# Nanobody edits against an Actinomycetes SGNH hydrolase-type esterase domain-containing protein

Target sequence: MDSAHRESFDPDCIDDAVAAEWLSQLPWQRMVVVGDSVAEGVREPLDGYRNLGFADRIGEALAATRPGFAYRNLGVRGQRLAEIRSTQAAAALEFHPDVTMVVAGGNDVLVEAPDLERVRTELTELVTSFTARGIAVVTIGLFDLARSGLVPATYAEALAERMDQLDAITAEVATEAGAWHVDTHHHPRAADPAIYSSDRMHCNARGHAIAFAAIASSLAHLDV

Starting nanobody, numbered sequentially: EVQLVESGGGLVQPGGSLRLSCAASGRTSGIYFMGWYRQAPGKGRELVAGINPVSGETGYADSVKGRFTISRDNAKNTLYLQMNSLRPEDTAVYYCAFLTPRALVTTGPGSVYWGQGTLVTVSS

Structure prediction before any mutation:
Amino acid sequence: MDSAHRESFDPDCIDDAVAAEWLSQLPWQRMVVVGDSVAEGVREPLDGYRNLGFADRIGEALAATRPGFAYRNLGVRGQRLAEIRSTQAAAALEFHPDVTMVVAGGNDVLVEAPDLERVRTELTELVTSFTARGIAVVTIGLFDLARSGLVPATYAEALAERMDQLDAITAEVATEAGAWHVDTHHHPRAADPAIYSSDRMHCNARGHAIAFAAIASSLAHLDV
Amino acid sequence: EVQLVESGGGLVQPGGSLRLSCAASGRTSGIYFMGWYRQAPGKGRELVAGINPVSGETGYADSVKGRFTISRDNAKNTLYLQMNSLRPEDTAVYYCAFLTPRALVTTGPGSVYWGQGTLVTVSS
């Protein structure tokens, strides 16, 4: 961390110790993460920002106040919801989590003609596979890449609509299943080009630090 | 709710010093970031110095490192900015801000408490 002062100076970020304190009242002892590259934490390093994905940072913050805390991240880049269900869900359940973080659906809407009803069905099946067993679920919204100026103008408006629809669907599914949705899609920095990697798709380490802070703040207010 | 009142601004020669104060009243529990921002004429508001009230860690904009020091007095509920070796480009209205956890997710009401500002003019 050659420039550690930059993250501690960034008002969109918080210290790991602050996050740990905020999450200390949550009852969770075993967390699993399922999803795609966003869950996996695919990112470019950025000087001054901790080089770790937001999901892993949340797991770390939870572990800081919980002896014996168990954590596993099953996220795999490139997977669509159907693949996440078929290749990750069983392993996630075998972990015996009391909370599951779901970060998925982005790859399902990046196609030319996405099937939003299928996205809703697949998300519902994924989320309810945990909630029906009494496992808490947290879904995480995607940032707003389409409005960052990094996407070709001819494609940007259509992608923005699809990403808006994905976030709305994810929030609705979470509400209906008794889960919690963290709305990072509407974050004040969600469309800031400076939070994205040079691939113009994945967040960099700052984007992950900002997501970490937003998720920690949101989870701190849950009624458990 | 929190009310913030800045003081300590004024006219000073280049190379001079000023100490700004930000007196806070009301409930300050839960604030995760306290900072001094400044706004020069025709410019946007920029973060100058910040402090994490839990850890005590501080940070500074590159333009002021080594010249400005942020500190707080919890007993007086007051945030300070000691400004040394002042330059004409430090001329601005200085604001203190206390950020609530809502600022991590929105810019809406209750996210940030601002003072009304105090003018610093650095001129020969």
């Amino acid at each position: 961390m050659d420039s550690a002062h930059r993250e501690s100076f960034d008002p969109d970020c918080i210290d790991d110790a602050v996050a740990a304190e905020w999450l200390s009242q949550l009852p969770w002892q075993r967390m699993v993460v399922v999803g795609d590259s966003v869950a996996e934490g695919v990112r470019e390093p950025l000087d001054g920002y901790r080089n770790l994905g937001f999901a892993d940072r949340i797991g770390e913050a939870l572990a800081a106040t919980r002896p014996g805390f168990a954590y596993r991240n099953l996220g795999v880049r490139g997977q669509r919801l159907a693949e996440i269900r078929s290749t990750q869900a069983a392993a996630a359940l075998e972990f015996h989590p009391d909370v599951t973080m779901v970060v998925a659906g982005g790859n399902d809407v990046l196609v030319e003609a996405p099937d939003l009803e299928r996205v809703r069905t697949e998300l519902t099946e994924l989320v309810t596979s945990f909630t029906a067993r009494g496992i808490a679920v947290v879904t995480i919204g995607l940032f707003d890449l389409a409005r960052s100026g990094l996407v070709p103008a001819t494609y940007a408006e259509a992608l923005a609509e699809r990403m808006d629809q994905l976030d709305a669907i994810t929030a609705e599914v979470a509400t209906e299943a008794g889960a919690w949705h963290v709305d990072t899609h509407h974050h004040p920095r969600a469309a800031d080009p400076a939070i994205y990697s040079s691939d113009r798709m994945h967040c960099n380490a700052r984007g992950h630090a900002i997501a970490f802070a937003a998720i920690a703040s949101s989870l701190a207010h849950l009624d458990v | 709710e929190v009310q913030l009142v800045e003081s300590g601004g004024g006219l000073v020669q280049p190379g001079g010093s000023l100490r700004l104060s930000c007196a806070a009243s009301g409930r300050t529990s839960g604030i995760y970031f306290m900072g001094w921002y400044r706004q020069a004429p025709g410019k946007g508001r920029e973060l100058v110095a910040g402090i994490n009230p839990v850890s005590g860690e501080t940070g500074y904009a590159d333009s002021v490192k080594g010249r400005f020091t942020i500190s707080r007095d919890n007993a007086k509920n007051t945030l300070y900015l000691q400004m040394n070796s002042l330059r004409p480009e430090d001329t601005a209205v200085y604001y203190c801000a206390f950020l609530t956890p809502r600022a991590l997710v929105t810019t809406g009401p209750g996210s940030v408490y601002w003072g009304q500002g105090t003018l610093v003019t650095v001129s020969s």

All structures and effects described here are computed, not measured.

## Step 1: p.Glu57Thr

The p.Glu57Thr variant shows essentially unchanged predicted binding and is set aside. In the binder's CDR2, Glu57 only grazes target Ser8. The shorter, uncharged threonine brushes Ser8 and Asp15, so the position stays peripheral.

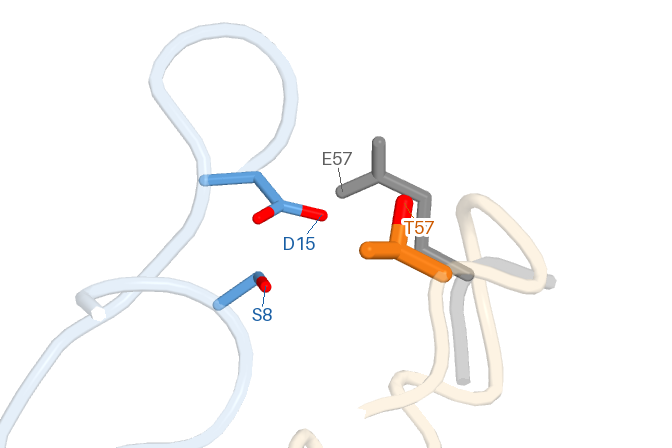
Edit p.Glu57Thr near target Ser8 and Asp15, with the old side chain gray, the new one orange and target residues blue. The close-ups each come from a single predicted structure, whose polar contacts are dashed; the text counts only contacts that most of the models share.

## Step 2: p.Gly50Tyr and p.Thr58Leu

The model suggests that p.Gly50Tyr with p.Thr58Leu leaves affinity far lower, and both are dropped. In CDR2, Gly50 lightly meets target Phe9, while Thr58 has no consistent contact. The variant cannot be placed reliably. Tyrosine may crowd the space glycine leaves beside Phe9, but neither edit is tested alone.

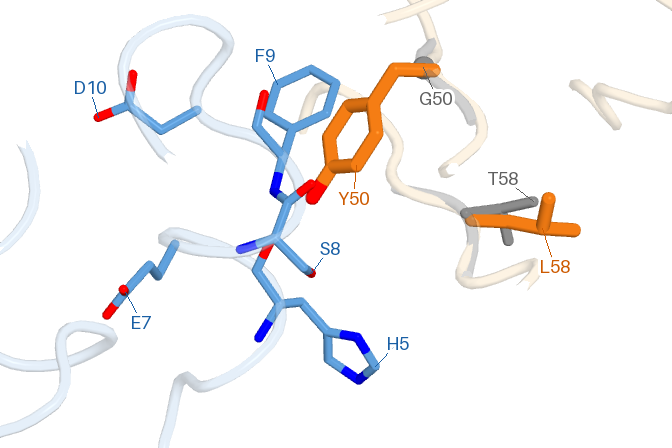
Edits p.Gly50Tyr and p.Thr58Leu laid onto the parent's pose, near target Ser8, Phe9 and Asp10.

## Step 3: p.Glu57Thr and p.Ser111Ala

In this binder, p.Glu57Thr with p.Ser111Ala hardly alters predicted binding, so the parent sequence stays. Thr57 now rests against target Ser8, to no evident benefit. Position 111 in CDR3 makes no lasting target contact with or without its hydroxyl.

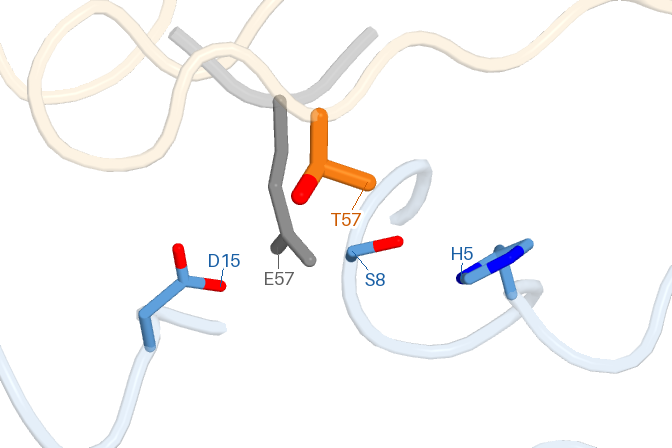
Edit p.Glu57Thr with target His5, Ser8 and Asp15.

## Step 4: p.Tyr32Lys and p.Leu104Trp

Given p.Tyr32Lys and p.Leu104Trp, modelled binding drops sharply, and neither is kept. Tyr32 in CDR1 hydrogen-bonds to the backbone of target Pro11 and packs against Ile14 and Trp22. Leu104 in CDR3 nestles among target Asp12, Ile14, Trp22, Ala213 and Ser217, with a backbone hydrogen bond to His187. No dependable pose emerges for the variant. Charge on this largely nonpolar patch or tryptophan's bulk could be responsible.

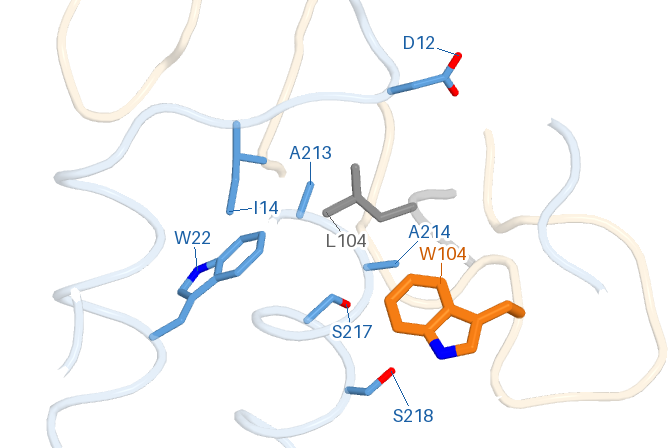
Edit p.Leu104Trp laid onto the parent's pose, among target Ile14, Trp22, Ala213 and Ser217.

## Step 5: p.Glu57Thr and p.Thr107Ser

Grafting p.Glu57Thr and p.Thr107Ser onto the parent sequence improves its predicted grip, and both carry forward. Thr57 again skims target Ser8 and Asp15. In CDR3, Thr107 packs against target Pro188, which serine, lacking the methyl group, scarcely reaches. Since p.Glu57Thr alone is neutral, the serine appears to make the difference, at least alongside Thr57. The contacts do not explain why.

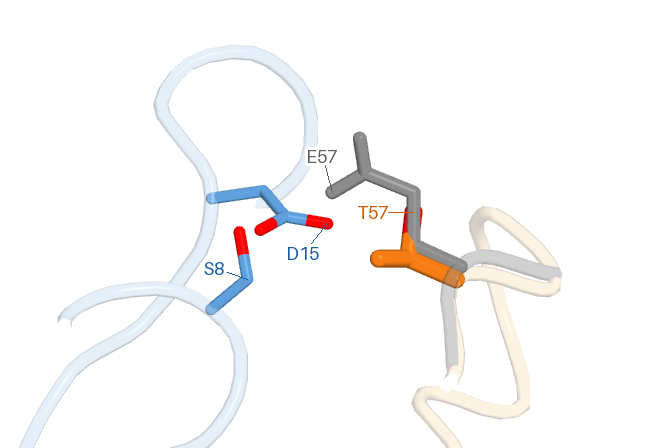
Edit p.Glu57Thr beside target Ser8 and Asp15.

## Step 6: p.Ser55Thr and p.Leu104Phe

The variant with p.Ser55Thr and p.Leu104Phe is expected to lose much of its affinity and is discarded. In the parent sequence, Ser55 of CDR2 hydrogen-bonds to target Asp15, and Leu104 fills the space by target Trp22 and Ala213. Both replacements add bulk, which might disturb these fits, but the pose is too uncertain to say.

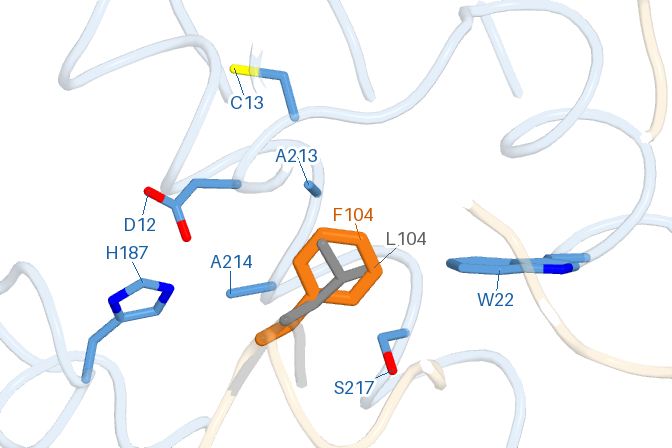
Edit p.Leu104Phe with target Asp12, Trp22, Ala213 and Ser217.

## Step 7: p.Tyr32Asn and p.Ser55Gly

The p.Tyr32Asn and p.Ser55Gly variant shows much poorer predicted binding and is not retained. Asn32 still meets target Trp22 but lacks tyrosine's packing on Ile14 and hydrogen bond to Pro11. Gly55 has no hydroxyl to offer target Asp15. Binder Phe33 and Leu99 also lose their packing on target Phe9 and Pro11, respectively. Either shortened side chain could contribute to the decline.

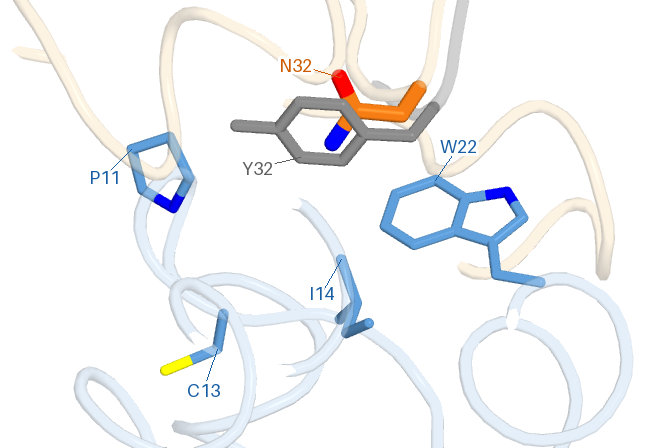
Edit p.Tyr32Asn with target Pro11, Cys13, Ile14 and Trp22.

## Step 8: p.Val105Ile and p.Ser107Pro

The model suggests that p.Val105Ile with p.Ser107Pro lowers affinity, so the parent sequence stands. Val105 in CDR3 sits against Ala214 on a target helix, whereas isoleucine only skims it and nearby His187, Pro188, Ser217 and Ser218. Pro107 packs on target Pro188 more fully than serine does. Looser packing at 105 or a stiffened loop may outweigh that contact.

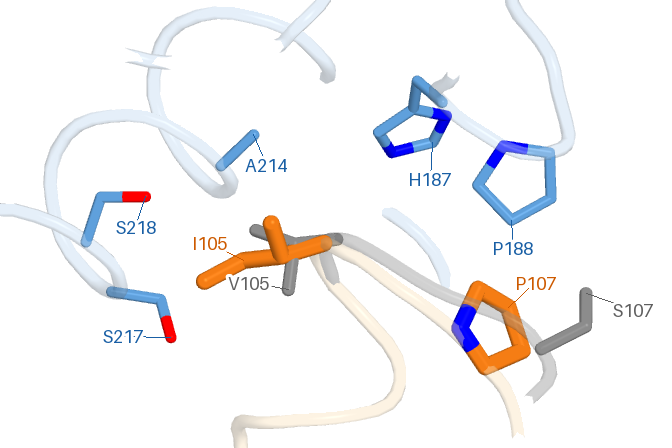
Edits p.Val105Ile and p.Ser107Pro with target His187, Pro188, Ala214, Ser217 and Ser218.

## Step 9: p.Phe33Arg and p.Asn52Ser

In this binder, p.Phe33Arg with p.Asn52Ser reduces predicted binding, and both are left behind. Phe33 in CDR1 lies against target Phe9 and Pro11. Arginine keeps Pro11 and hydrogen-bonds to the target's Ser8 backbone but gives up Phe9. Binder Ala61 picks up Phe9, while Leu99 leaves Pro11. In CDR2, Ser52 preserves asparagine's hydrogen bond to target Asp15, so lost nonpolar packing is a plausible, unproven cause.

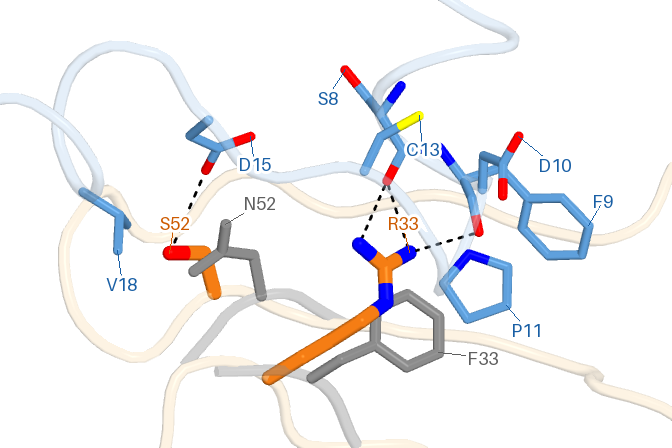
Edits p.Phe33Arg and p.Asn52Ser with target Ser8, Phe9, Pro11 and Asp15.

## Step 10: p.Ser55Arg and p.Thr106Leu

With p.Ser55Arg and p.Thr106Leu, computed binding falls steeply, and the pair is dropped. Arg55 replaces serine's hydrogen bond to target Asp15 with packing and a salt bridge. In CDR3, Leu106 grazes target Pro188 just as threonine does. These favorable-looking contacts do not account for the loss.

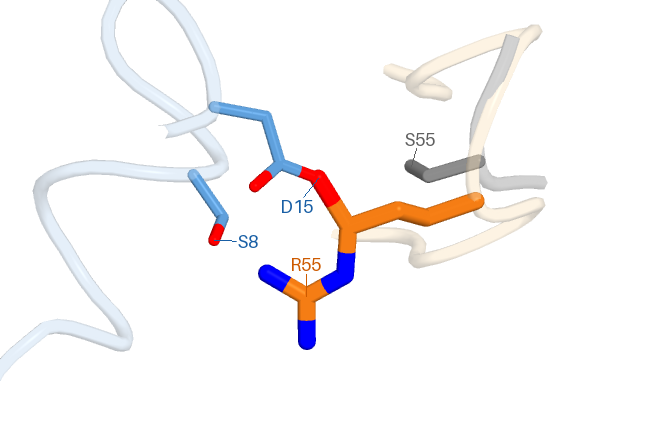
Edit p.Ser55Arg with target Ser8 and Asp15.

## Step 11: p.Asn52Lys

Grafting p.Asn52Lys onto the parent sequence tightens its predicted grip, and the edit carries forward. Asparagine hydrogen-bonds to target Asp15. The longer lysine instead packs against Ser8 and bonds to the backbone of Glu7, Ser8, Asp10 and Cys13, where a target helix runs into a loop. Carbonyl oxygens there make good partners for a positive charge. This apparently outweighs the packing that binder Phe33 loses on target Phe9, and Leu99 on Pro11.

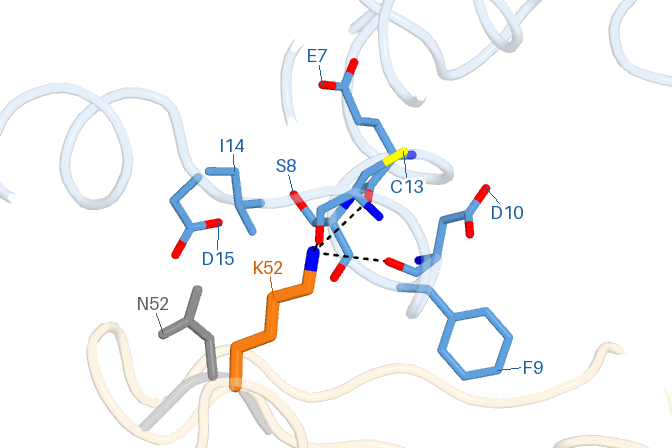
Edit p.Asn52Lys with target Glu7, Ser8, Asp10, Cys13 and Asp15.

## Step 12: p.Leu104Ile

The p.Leu104Ile variant is predicted to lose a great deal of affinity and is not adopted. Isoleucine keeps target Ile14, Trp22, Ala213 and the backbone bond to His187, but trades Asp12 and Ser217 for Ala214. Binder Lys52 gains packing on target Asp15. Leucine and isoleucine are isomers, so shape seems decisive: branching next to the backbone probably suits this site badly.

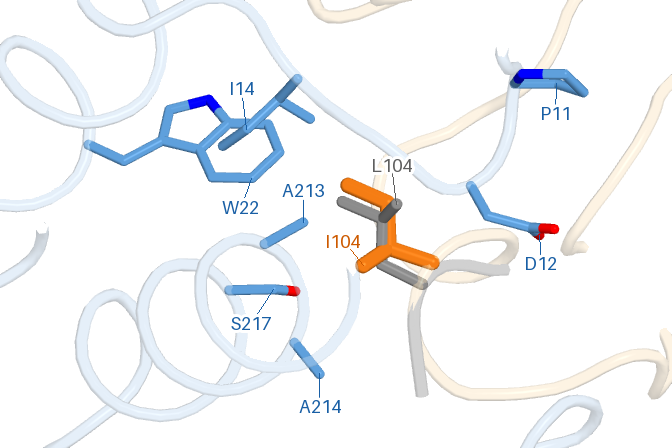
Edit p.Leu104Ile among target Asp12, Ile14, Trp22, Ala213, Ala214 and Ser217.

## Step 13: p.Leu104Phe

The p.Leu104Phe variant shows poorer modelled binding, so leucine stays. The ring retains leucine's contacts and adds target Cys13. However, binder Lys52 loses its backbone bonds to target Glu7, Asp10 and Cys13 and forms a salt bridge with Asp15. The larger side chain may disturb the target loop that both binder residues touch.

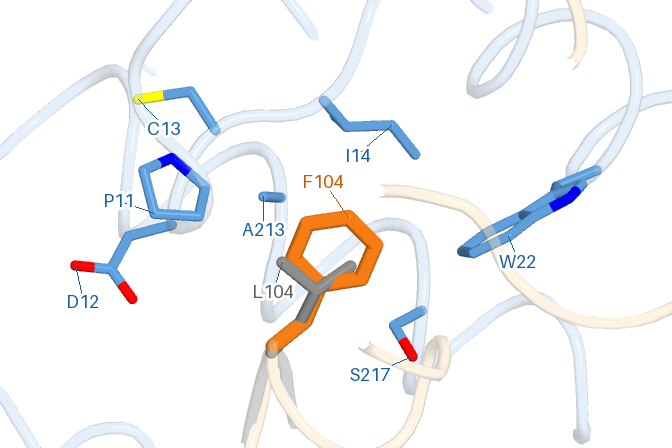
Edit p.Leu104Phe among target Asp12, Cys13, Ile14, Trp22, Ala213 and Ser217.

## Step 14: p.Val105Asp and p.Thr106Phe

The model suggests that p.Val105Asp with p.Thr106Phe leaves affinity much lower, and neither is kept. Asp105 gives up target Ala214, lies against Ser217 and hydrogen-bonds to Ser217 and His221. Phe106 spreads over target His186, His187 and Pro188, well beyond threonine's light touch. Meanwhile, binder Leu104 loses its backbone bond to His187. The new contacts may come at the cost of CDR3's seating, or of partly burying a charge.

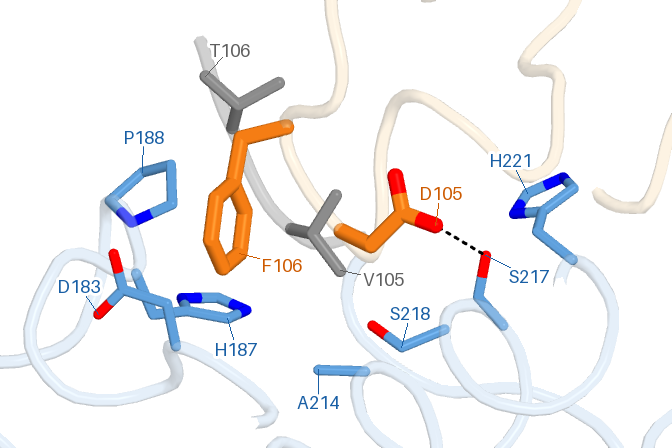
Edits p.Val105Asp and p.Thr106Phe with target His187, Pro188, Ala214, Ser217 and His221.

## Step 15: p.Lys52Arg and p.Val105Leu

In this binder, p.Lys52Arg with p.Val105Leu boosts predicted binding, and both join the parent sequence. Arginine keeps lysine's Ser8 packing and backbone bonds to target Glu7, Ser8, Asp10 and Cys13. Leu105 extends valine's contact with target Ala214 to Ser217 and Ser218, while binder Tyr32 loses some packing on target Pro11. Fuller coverage of the helix or arginine's broader hydrogen-bonding group could each help; their shares are unknown.

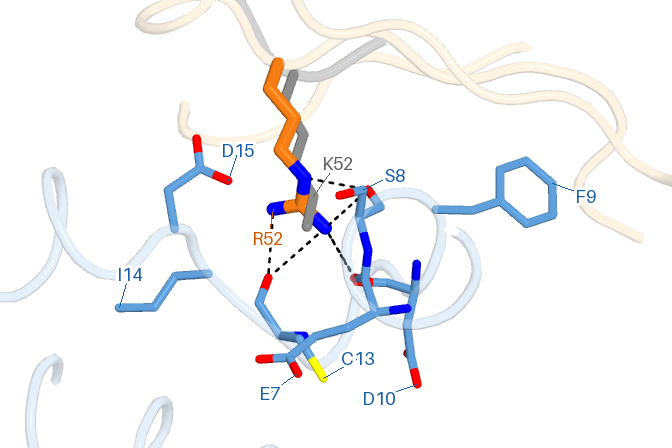
Edit p.Lys52Arg with target Glu7, Ser8, Asp10 and Cys13.

## Step 16: p.Gly50Trp and p.Arg52Thr

Given p.Gly50Trp and p.Arg52Thr, predicted binding drops heavily, and the parent sequence stands. No trustworthy pose is found. Threonine is probably too short to replace arginine's bonds to the target backbone, and tryptophan may crowd target Phe9, which Gly50 only brushes.

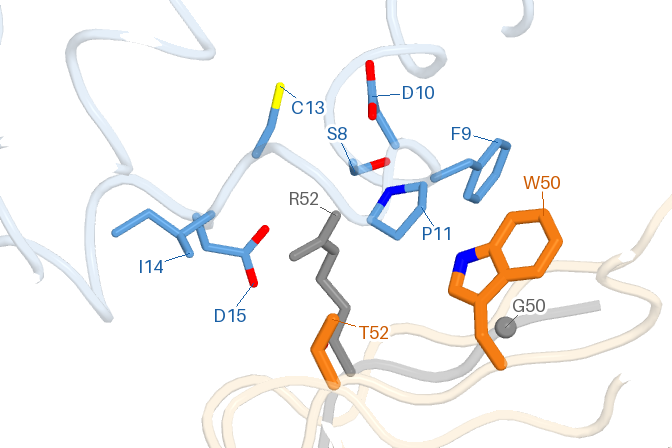
Edits p.Gly50Trp and p.Arg52Thr with target Ser8, Phe9, Asp10 and Cys13.

## The design with p.Asn52Arg, p.Glu57Thr, p.Val105Leu and p.Thr107Ser

The best design comes from step 15. It is predicted to bind far better than the start, with a confidently modelled interface.

Final sequence: EVQLVESGGGLVQPGGSLRLSCAASGRTSGIYFMGWYRQAPGKGRELVAGIRPVSGTTGYADSVKGRFTISRDNAKNTLYLQMNSLRPEDTAVYYCAFLTPRALLTSGPGSVYWGQGTLVTVSS

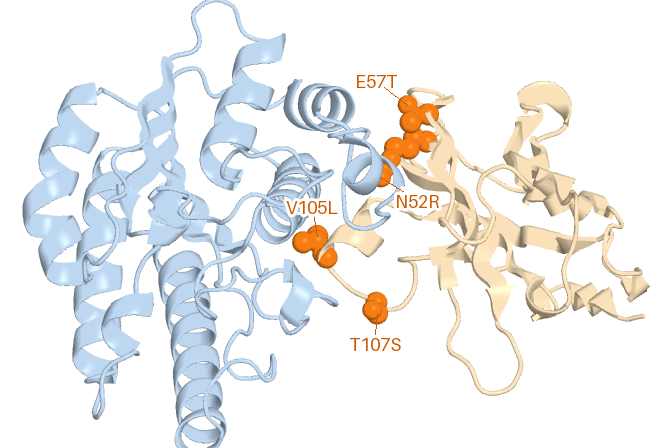
The whole final complex, with the target pale blue, the binder pale orange and side chains that differ from the start as orange spheres.

## What the target wants

The predictions favor a long, positively charged residue at binder position 52, reaching the target backbone at Glu7, Ser8, Asp10 and Cys13. They also favor leucine at 104, beside target Ile14, Trp22 and Ala213, where isoleucine and phenylalanine each fare worse. Leucine at 105 suits the helix face at target Ala214, Ser217 and Ser218, though it is tested only together with Arg52.

Around these, the favored design keeps aromatic Tyr32 against target Pro11, Ile14 and Trp22, and nonpolar Phe33, Leu47 and Leu99 over the Phe9 and Pro11 patch. Binder Val54 packs on target Val18, Ser55 offers its small hydroxyl to Asp15, and Pro101 rests on Trp22 with a backbone bond to Ser217. Serine appears preferred at 107, while 57 and 111 tolerate the edits tried.

On the weaker evidence of paired edits, the predictions disfavor bulky residues at 50 and 106, aspartate or isoleucine at 105, and replacing Tyr32, Phe33 or Ser55. Extra contacts or a new salt bridge do not by themselves signal better predicted binding.